Researcher: The target is a molybdenum cofactor sulfurase middle domain-containing protein from Bacillaceae.

Target sequence: MLIGYMKKIVRHPVKSFYGESVQKSKIMEYGLYGDRSHAYLDEKRKGEFLTITQFPEMVRYKARFAGEEFMDEYPKVEIMTPEGKVADWKDEEIIKEIENKSKRKISTIEYSPSHVPLGSIAEEHI

Starting nanobody: QVQLQESGGGLVQAGGSLRLSCAKSGRTSSIGATGWFRQAPGKEREFVAAIFKSGSSTNYADSVKGRFTILRDKGMNTAYLQMNSLEPEDTAVYYCAAGKALTNADKFYDFWGQGTQVTVSS

The predicted pose of the binder on its target:
């Protein structure tokens, strides 16, 4: 017996960025496919995650997976800036923009589709 | 446990090339990325390059972009660092590292090799 539908699935390819609505997603041991699997690191804090605490404007950046999803690799991660610029999440201009606005040197971290740690997800709920 | 063995280091003249290899053995299913770091005498260890196990994504330090290429042989559990246009400032001990994530931050790499010396003479 059908008892309901999931109207929207929201996942967050990049930690602390605004997420994406999709009609379906693979379910992994850690949750939705690639949820919070990509992040920026704040080098000023010894490589701790860059979050809305350090850079509140992160909530205005939108991230999505652009392409086919595989178990051993992610598709391209596209970012839309608050101003509407679209680029890859590691684009040099995007990195420099984030560094300028946050006043922090940043680097990137990306987990494989099967290795996203549960702690990365749990930190956002506490 | 994972063991990492570097090879291919040595002495080379400026402008020359070397290819480093990192053979991985043991419980390699826990590895998501392989990276190369280097440490020159009196300096802190610095990131060089990293690659996803799948080969789909790479990262490079700005100082080596366009000169170094990280590669992998998925079937052999081996990563390579092709180093071209070598400069005296590339002289260092090069370390292979493995961890779950592709990153330039060394604290996220759980397994490290013993290092291989690269010396670039002018």
């Amino acid at each position: 017996m059908l008892i309901g539908y999931m109207k929207k699935i929201v996942r967050h390819p990049v930690k602390s960025f605004y997420g994406e609505s999709v009609q379906k997603s693979k379910i992994m041991e850690y949750g939705l496919y690639g949820d919070r699997s990509h992040a920026y690191l704040d080098e000023k804090r010894k490589g701790e995650f860059l979050t809305i605490t350090q850079f509140p404007e992160m909530v205005r950046y939108k991230a999505r997976f652009a392409g086919e999803e595989f178990m051993d690799e992610y598709p391209k991660v596209e970012i839309m800036t608050p101003e509407g610029k679209v680029a890859d999440w590691k684009d040099e201009e995007i990195i420099k923009e984030i560094e300028n606005k946050s006043k922090r040197k940043i680097s990137t971290i990306e987990y494989s589709p099967s290795h996203v740690p549960l702690g990365s997800i749990a930190e956002e709920h506490i | 446990q994972v063991q990492l063995q570097e090879s291919g280091g040595g002495l080379v003249q400026a402008g020359g090339s070397l290819r480093l290899s990192c053979a991985k053995s043991g419980r390699t299913s826990s590895i998501g990325a392989t990276g190369w770091f280097r440490q020159a005498p009196g300096k802190e260890r610095e990131f060089v390059a990293a690659i996803f196990k799948s080969g789909s994504s790479t990262n490079y330090a700005d100082s080596v972009k366009g000169r170094f290429t990280i590669l992998r042989d998925k079937g052999m559990n081996t990563a390579y660092l092709q180093m071209n246009s070598l400069e005296p400032e590339d002289t260092a001990v090069y370390y292979c590292a493995a961890g779950k994530a592709l990153t330039n931050a060394d604290k996220f790499y759980d397994f490290w090799g013993q290092g291989t010396q690269v010396t670039v003479s002018s």

Modeller: All structures and binding effects here are computed, not measured.

Researcher: Numbering sequentially along each chain, the first variant pairs S30G in the nanobody's CDR1 with L102G in CDR3. S30 grazes target H115, and L102 shares a backbone-to-backbone hydrogen bond with target E110. Should I expect these mutations to leave binding intact, or change it?

Modeller: Change it, for the worse, in the prediction, so the starting design stays. G30 still grazes H115 and G102 keeps the backbone bond, but binder S56 stops packing on target E73, and binder N104 loses its hydrogen bond to target S107. The glycines may loosen the loops, though neither can be singled out.

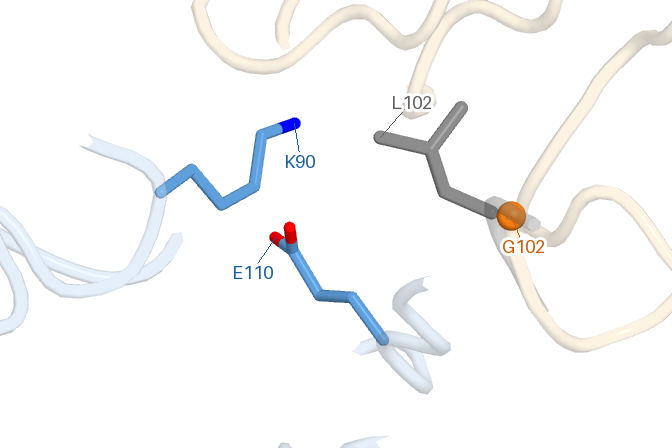
L102G is shown with the old side chain gray, the new residue orange, and target K90 and E110 blue. The close-ups each come from a single predicted structure, whose polar contacts are dashed; some don't hold up in repeat predictions, and the text doesn't count them.

Researcher: G32 in CDR1 has no consistent contact with the target. Should I expect G32F to boost binding?

Modeller: Yes, a boost is predicted, and this becomes the best design so far. F32 rests against target S112, while binder N104 trades its hydrogen bond to target S107 for packing. The ring probably helps by covering surface that glycine cannot reach.

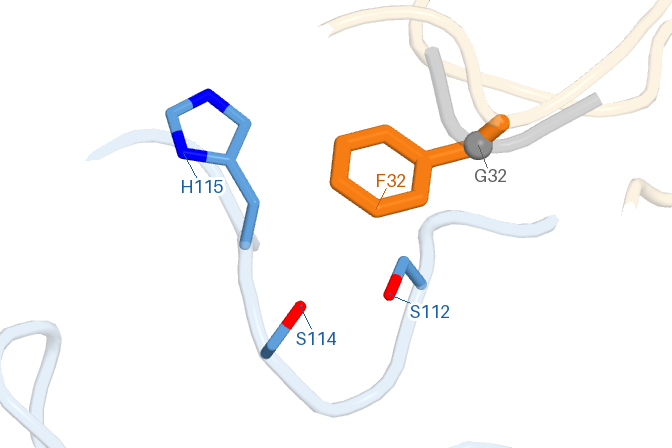
G32F is shown with target S112, S114 and H115.

Researcher: With that ring lying on target S112, does F32H strengthen the nanobody's binding?

Modeller: No, predicted binding stays about the same, and F32 is kept. Histidine also lies against S112, suggesting that a more polar aromatic ring can do the same job.

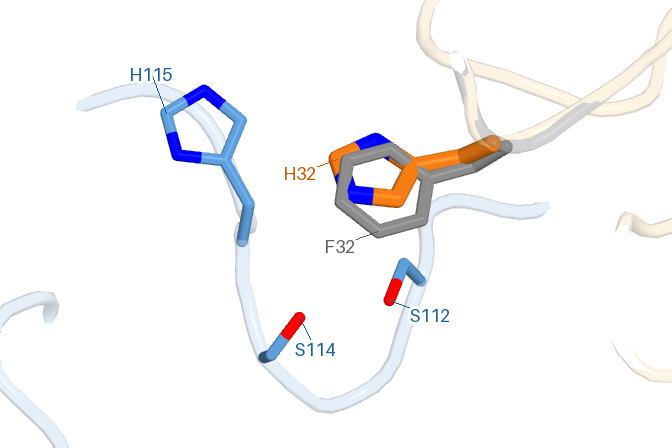
F32H is shown with target S112, S114 and H115.

Researcher: Next, S57R in CDR2 comes with K107W in CDR3. S57 hydrogen-bonds to target K90, while K107 packs against target G47 and E124 and forms salt bridges with E48 and E124. Should I expect the pair to preserve binding, or change it?

Modeller: Expect a change for the worse, so neither is kept. R57 bonds to the backbone of target Y74 and P75, packs against Y74 and E110, and forms a salt bridge with E110. W107 lies against target L41, E43, K46 and G47 and hydrogen-bonds to E43. These gains may not repay the loss of the lysine's salt bridges and the serine's bond, but the two mutations' effects can't be separated.

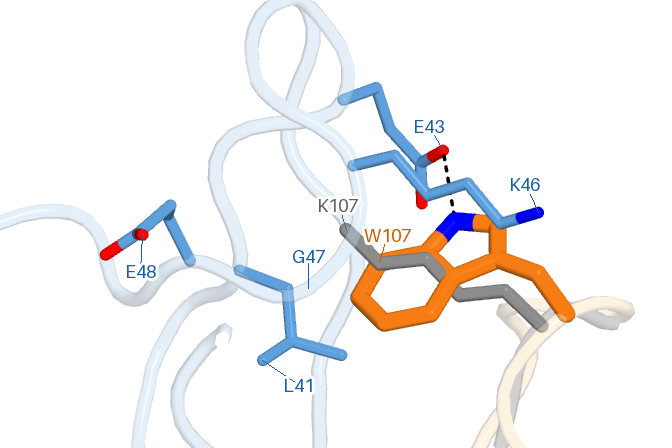
K107W is shown with target L41, E43, K46, G47 and E48, with the old binder laid onto the new pose.

Researcher: K107S alone replaces the lysine that pairs with target E48 and E124. Should I expect a boost?

Modeller: No, expect a decline, so K107 stays. Serine only brushes target K46 and G47. Binder S57 and T58 also lose their bonds to target K90, and binder F32 shifts from target S112 to H115. A long, positively charged side chain seems to suit the acidic patch facing position 107.

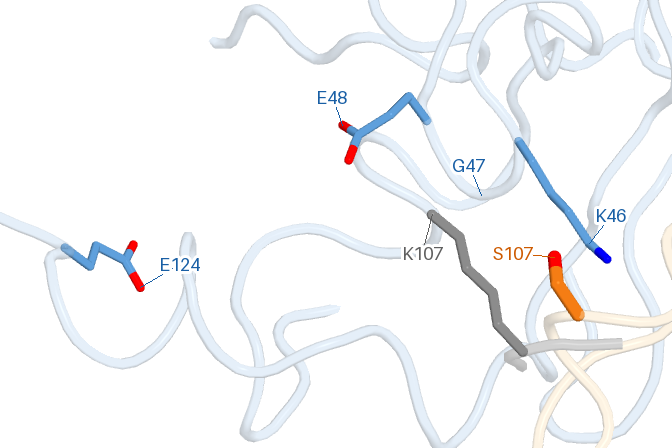
K107S is shown with target K46, G47, E48 and E124.

Researcher: S54 in CDR2 only skims target D72 and E73. Does S54Q strengthen binding?

Modeller: No, modelled binding stays about the same, and the serine remains. Glutamine makes just a glancing contact with D72, so its extra length apparently finds no useful partner on this target loop.

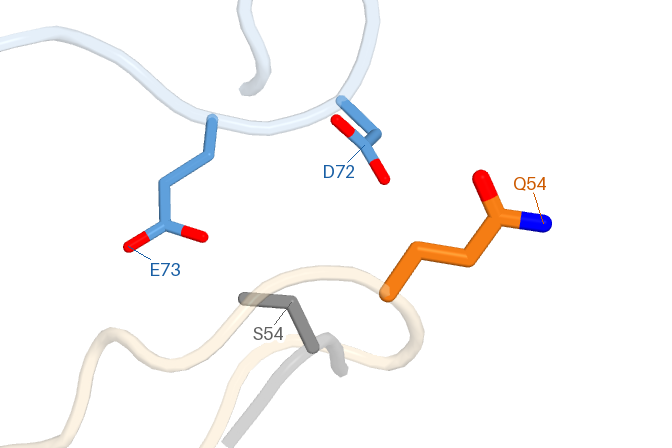
S54Q is shown with target D72 and E73.

Researcher: A105 in CDR3 lightly touches target L41. Should I expect A105L to leave binding intact, or change it?

Modeller: Leave it intact, by the prediction, and the mutation is not carried forward. Leucine packs against L41, but binder K107 loses its salt bridge with target E48. The hydrophobic gain and the electrostatic loss may cancel.

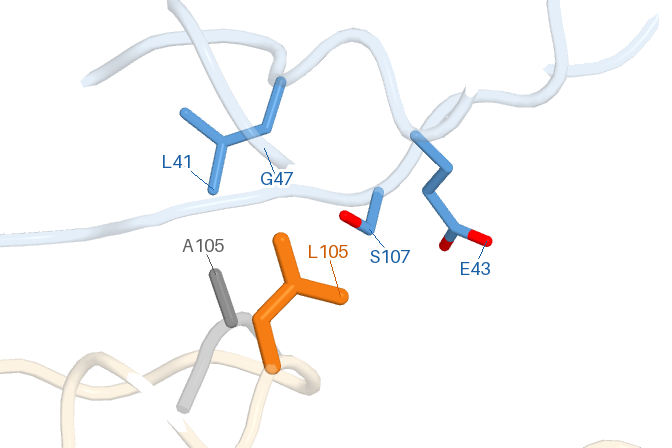
A105L is shown with target L41, E43, G47 and S107.

Researcher: A101 in CDR3 sits against I109 and Y111 on a target strand. Should I expect A101Y to boost binding?

Modeller: No, expect a large decline, so A101 stays. Tyrosine touches the same two residues, but binder S57 and N59 lose their hydrogen bonds to target K90, and framework K65 loses its salt bridge with target E92. Probably the methyl group already fills the available space, and a bulky ring pushes other parts of the interface out of alignment.

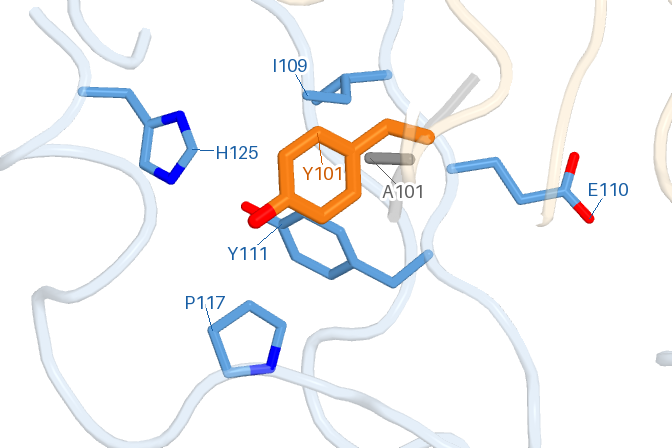
A101Y is shown with target I109, E110, Y111, P117 and H125.

Researcher: Back in CDR2, S57 hydrogen-bonds to target K90. Does S57P strengthen binding?

Modeller: No, predicted binding gets weaker, and the variant is dropped. Proline has no hydroxyl to offer K90 and only grazes target E110. Its binder neighbours lose hydrogen bonds too, T58 to target K90 and N59 to target T108, which suggests that proline's constrained backbone distorts this stretch.

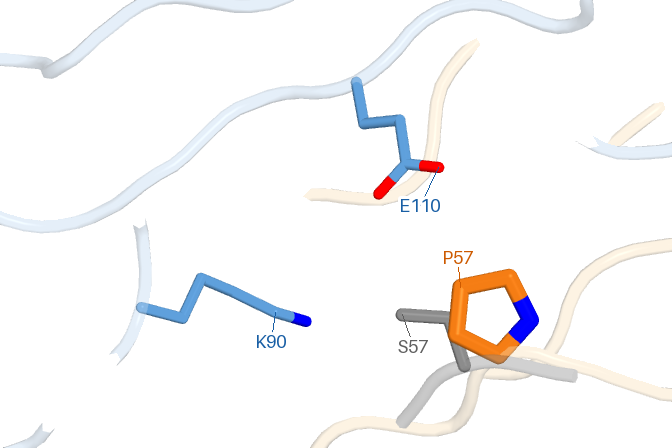
S57P is shown with target K90 and E110.

Researcher: Next door, binder S56 makes only faint contact with target E73. Should I expect S56K to preserve binding, or change it?

Modeller: Expect it to stay about level, so S56 remains. Lysine packs against E73 and forms a salt bridge with it. That pairing may earn too little to outweigh taking both charges out of water and restraining a flexible side chain.

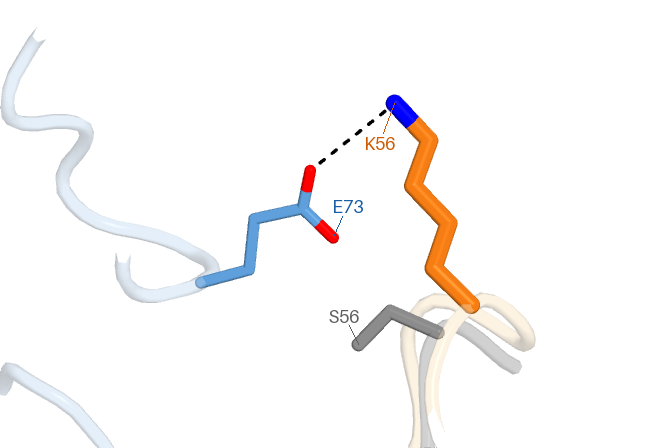
S56K is shown with target E73.

Researcher: L102N alters the CDR3 residue whose backbone pairs with that of target E110. Should I expect a boost?

Modeller: No, expect a decline, and L102 is kept. The backbone bond survives and binder F32 even gains contact with target H115, so the contacts don't explain the drop. Leucine may favor a strand-like backbone more than asparagine or glycine does, which would also fit the variant containing L102G.

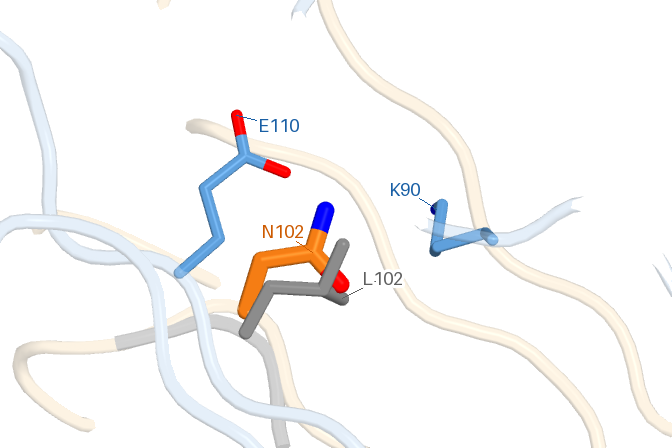
L102N is shown with target K90 and E110.

Researcher: Now F52S in CDR2 comes with F108Y in CDR3. F52 lies against target Y111 and S112, and F108 against target L41, I109 and H125. Does the pair strengthen binding?

Modeller: Yes, it strengthens predicted binding, giving a new best design so far. Y108 stays against target I109 and adds a hydrogen bond to the backbone of target G47. S52 has no lasting contact, but binder F32 now reaches target E110. Binder S54 gains a bond to target E73, while binder S57 loses its bond to target K90. The tyrosine hydroxyl may anchor CDR3, and the smaller residue at 52 may make room for F32, but this variant alone can't divide the credit.

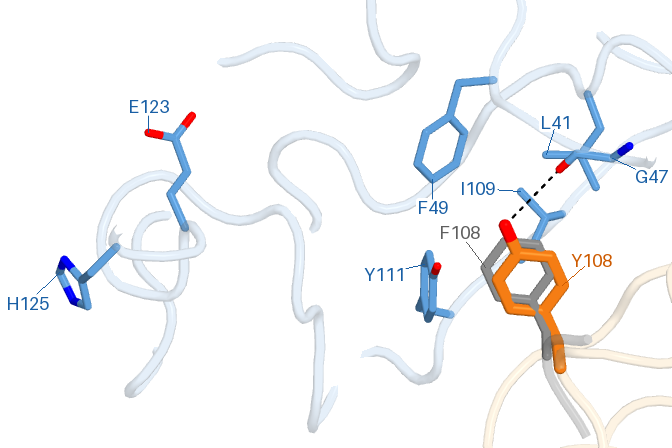
F108Y is shown with target L41, G47, F49, I109, Y111, E123 and H125.

Researcher: Binder F32 now covers target E110, Y111, S112 and P113, and N104 in CDR3 rests on target S107. Should I expect F32R with N104L to leave binding intact, or change it?

Modeller: Change it, and much for the worse in the prediction, so both are dropped. R32 hydrogen-bonds to target S112 and S114 but packs only against S112, and L104 still rests on target S107. Binder S57, T58 and N59 lose their bonds to target E110, K90 and T108, respectively. Reduced packing and a loosened CDR2 could explain the fall, with either mutation contributing.

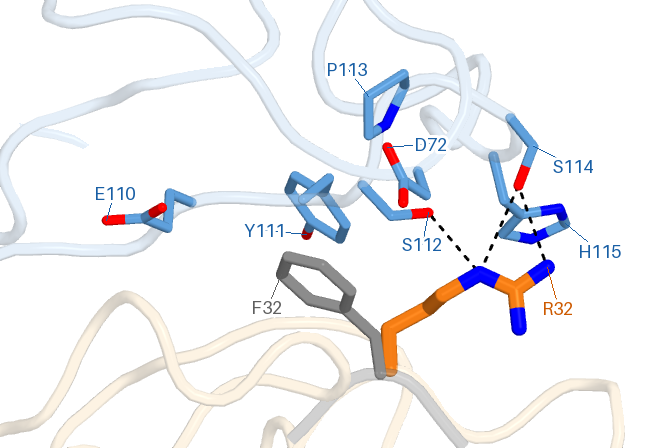
F32R is shown with target D72, E110, Y111, S112, P113, S114 and H115.

Researcher: F32P on its own replaces the aromatic ring spanning target E110 to P113. Should I expect it to boost binding?

Modeller: No, expect a decline, so F32 stays. Of that stretch, proline retains only S112. It is nonpolar, but probably too compact to cover the surface as a flat, projecting ring does.

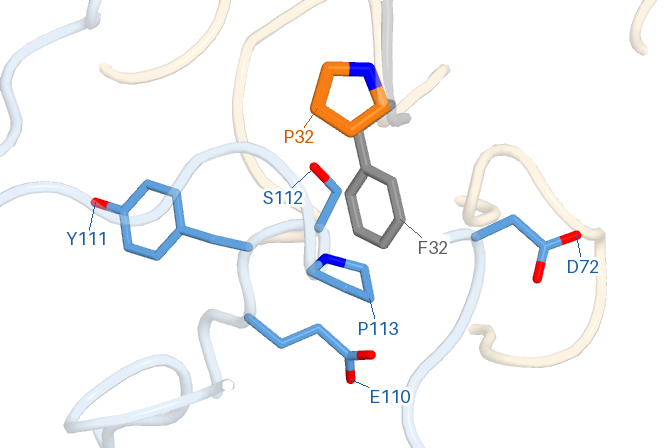
F32P is shown with target D72, E110, Y111, S112 and P113.

Researcher: Another variant replaces the same ring through F32N and adds Y108F, where the tyrosine bonds to target G47 and packs against I109. Does this strengthen binding?

Modeller: No, computed binding gets weaker, and neither mutation is kept. N32 packs only against target S112, while F108 touches target L41 and I109 but cannot make the bond to G47. Either loss, or both, could be responsible.

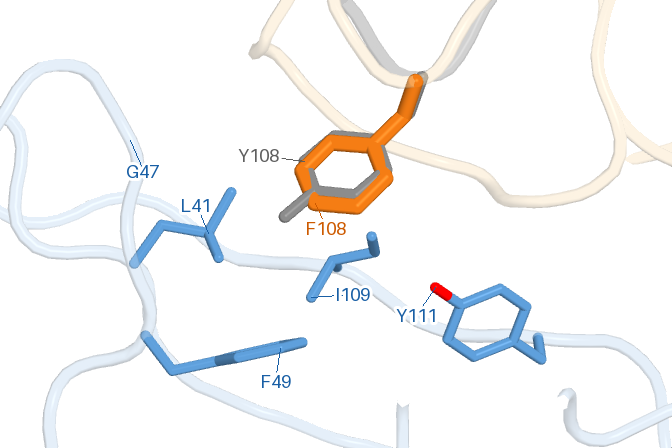
Y108F is shown with target L41, G47, F49, I109 and Y111.

Researcher: Y108A changes only that CDR3 tyrosine, the partner of target G47 and I109. Should I expect it to preserve binding, or change it?

Modeller: Expect a change for the worse, so Y108 stays. Alanine makes no consistent target contact, and neighbouring binder K107 loses its salt bridge with target E48. The tyrosine seems both to grip the target and to help position its neighbour.

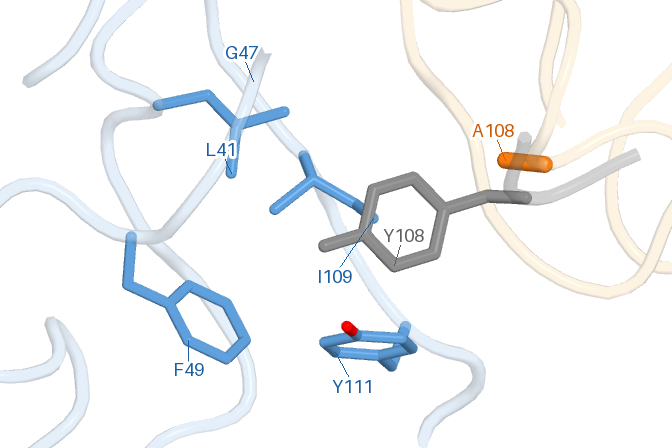
Y108A is shown with target L41, G47, F49, I109 and Y111.

Researcher: Which design is best overall?

Modeller: The one carrying G32F, F52S and F108Y. Its predicted binding is far better than the starting design's, and its interface is modelled with confidence.

Final sequence: QVQLQESGGGLVQAGGSLRLSCAKSGRTSSIFATGWFRQAPGKEREFVAAISKSGSSTNYADSVKGRFTILRDKGMNTAYLQMNSLEPEDTAVYYCAAGKALTNADKYYDFWGQGTQVTVSS

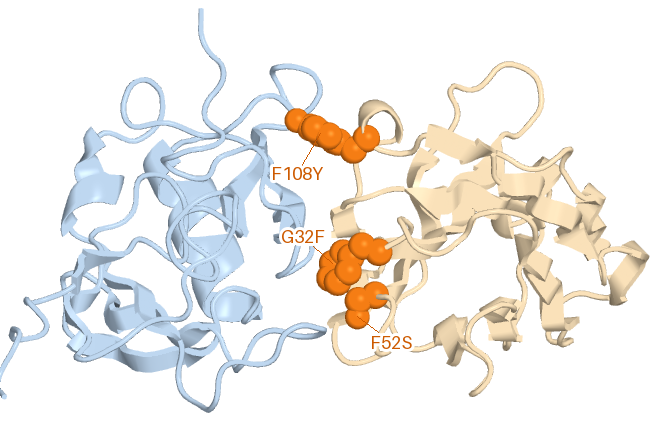
The whole final complex is shown with the target pale blue, the binder pale orange, and side chains that differ from the start as orange spheres.

Researcher: What does this target want from a binder?

Modeller: The predictions favor a close fit along the target's S107 to Y111 strand and the loop after it. On the binder, that means an aromatic ring at 32, a small alanine at 101, and leucine at 102, whose backbone pairs with target E110. They also favor tyrosine at 108, reaching target G47 and I109, together with serine at 52, though those two appear as a gain only jointly.

Around this core, they favor lysine at binder 107 facing target E48, and compact polar residues in CDR2. There, binder S54 and S56 bond to target E73, S57 to target E110, the T58 backbone to target K90, and N59 to target K90 and T108.

The predictions argue against bulk at binder 101, proline at 32 or 57, asparagine at 102, and short side chains at 107 or 108. Extra contacts alone are not enough: neither a salt bridge from 56 nor added hydrophobic packing from 105 improves predicted binding.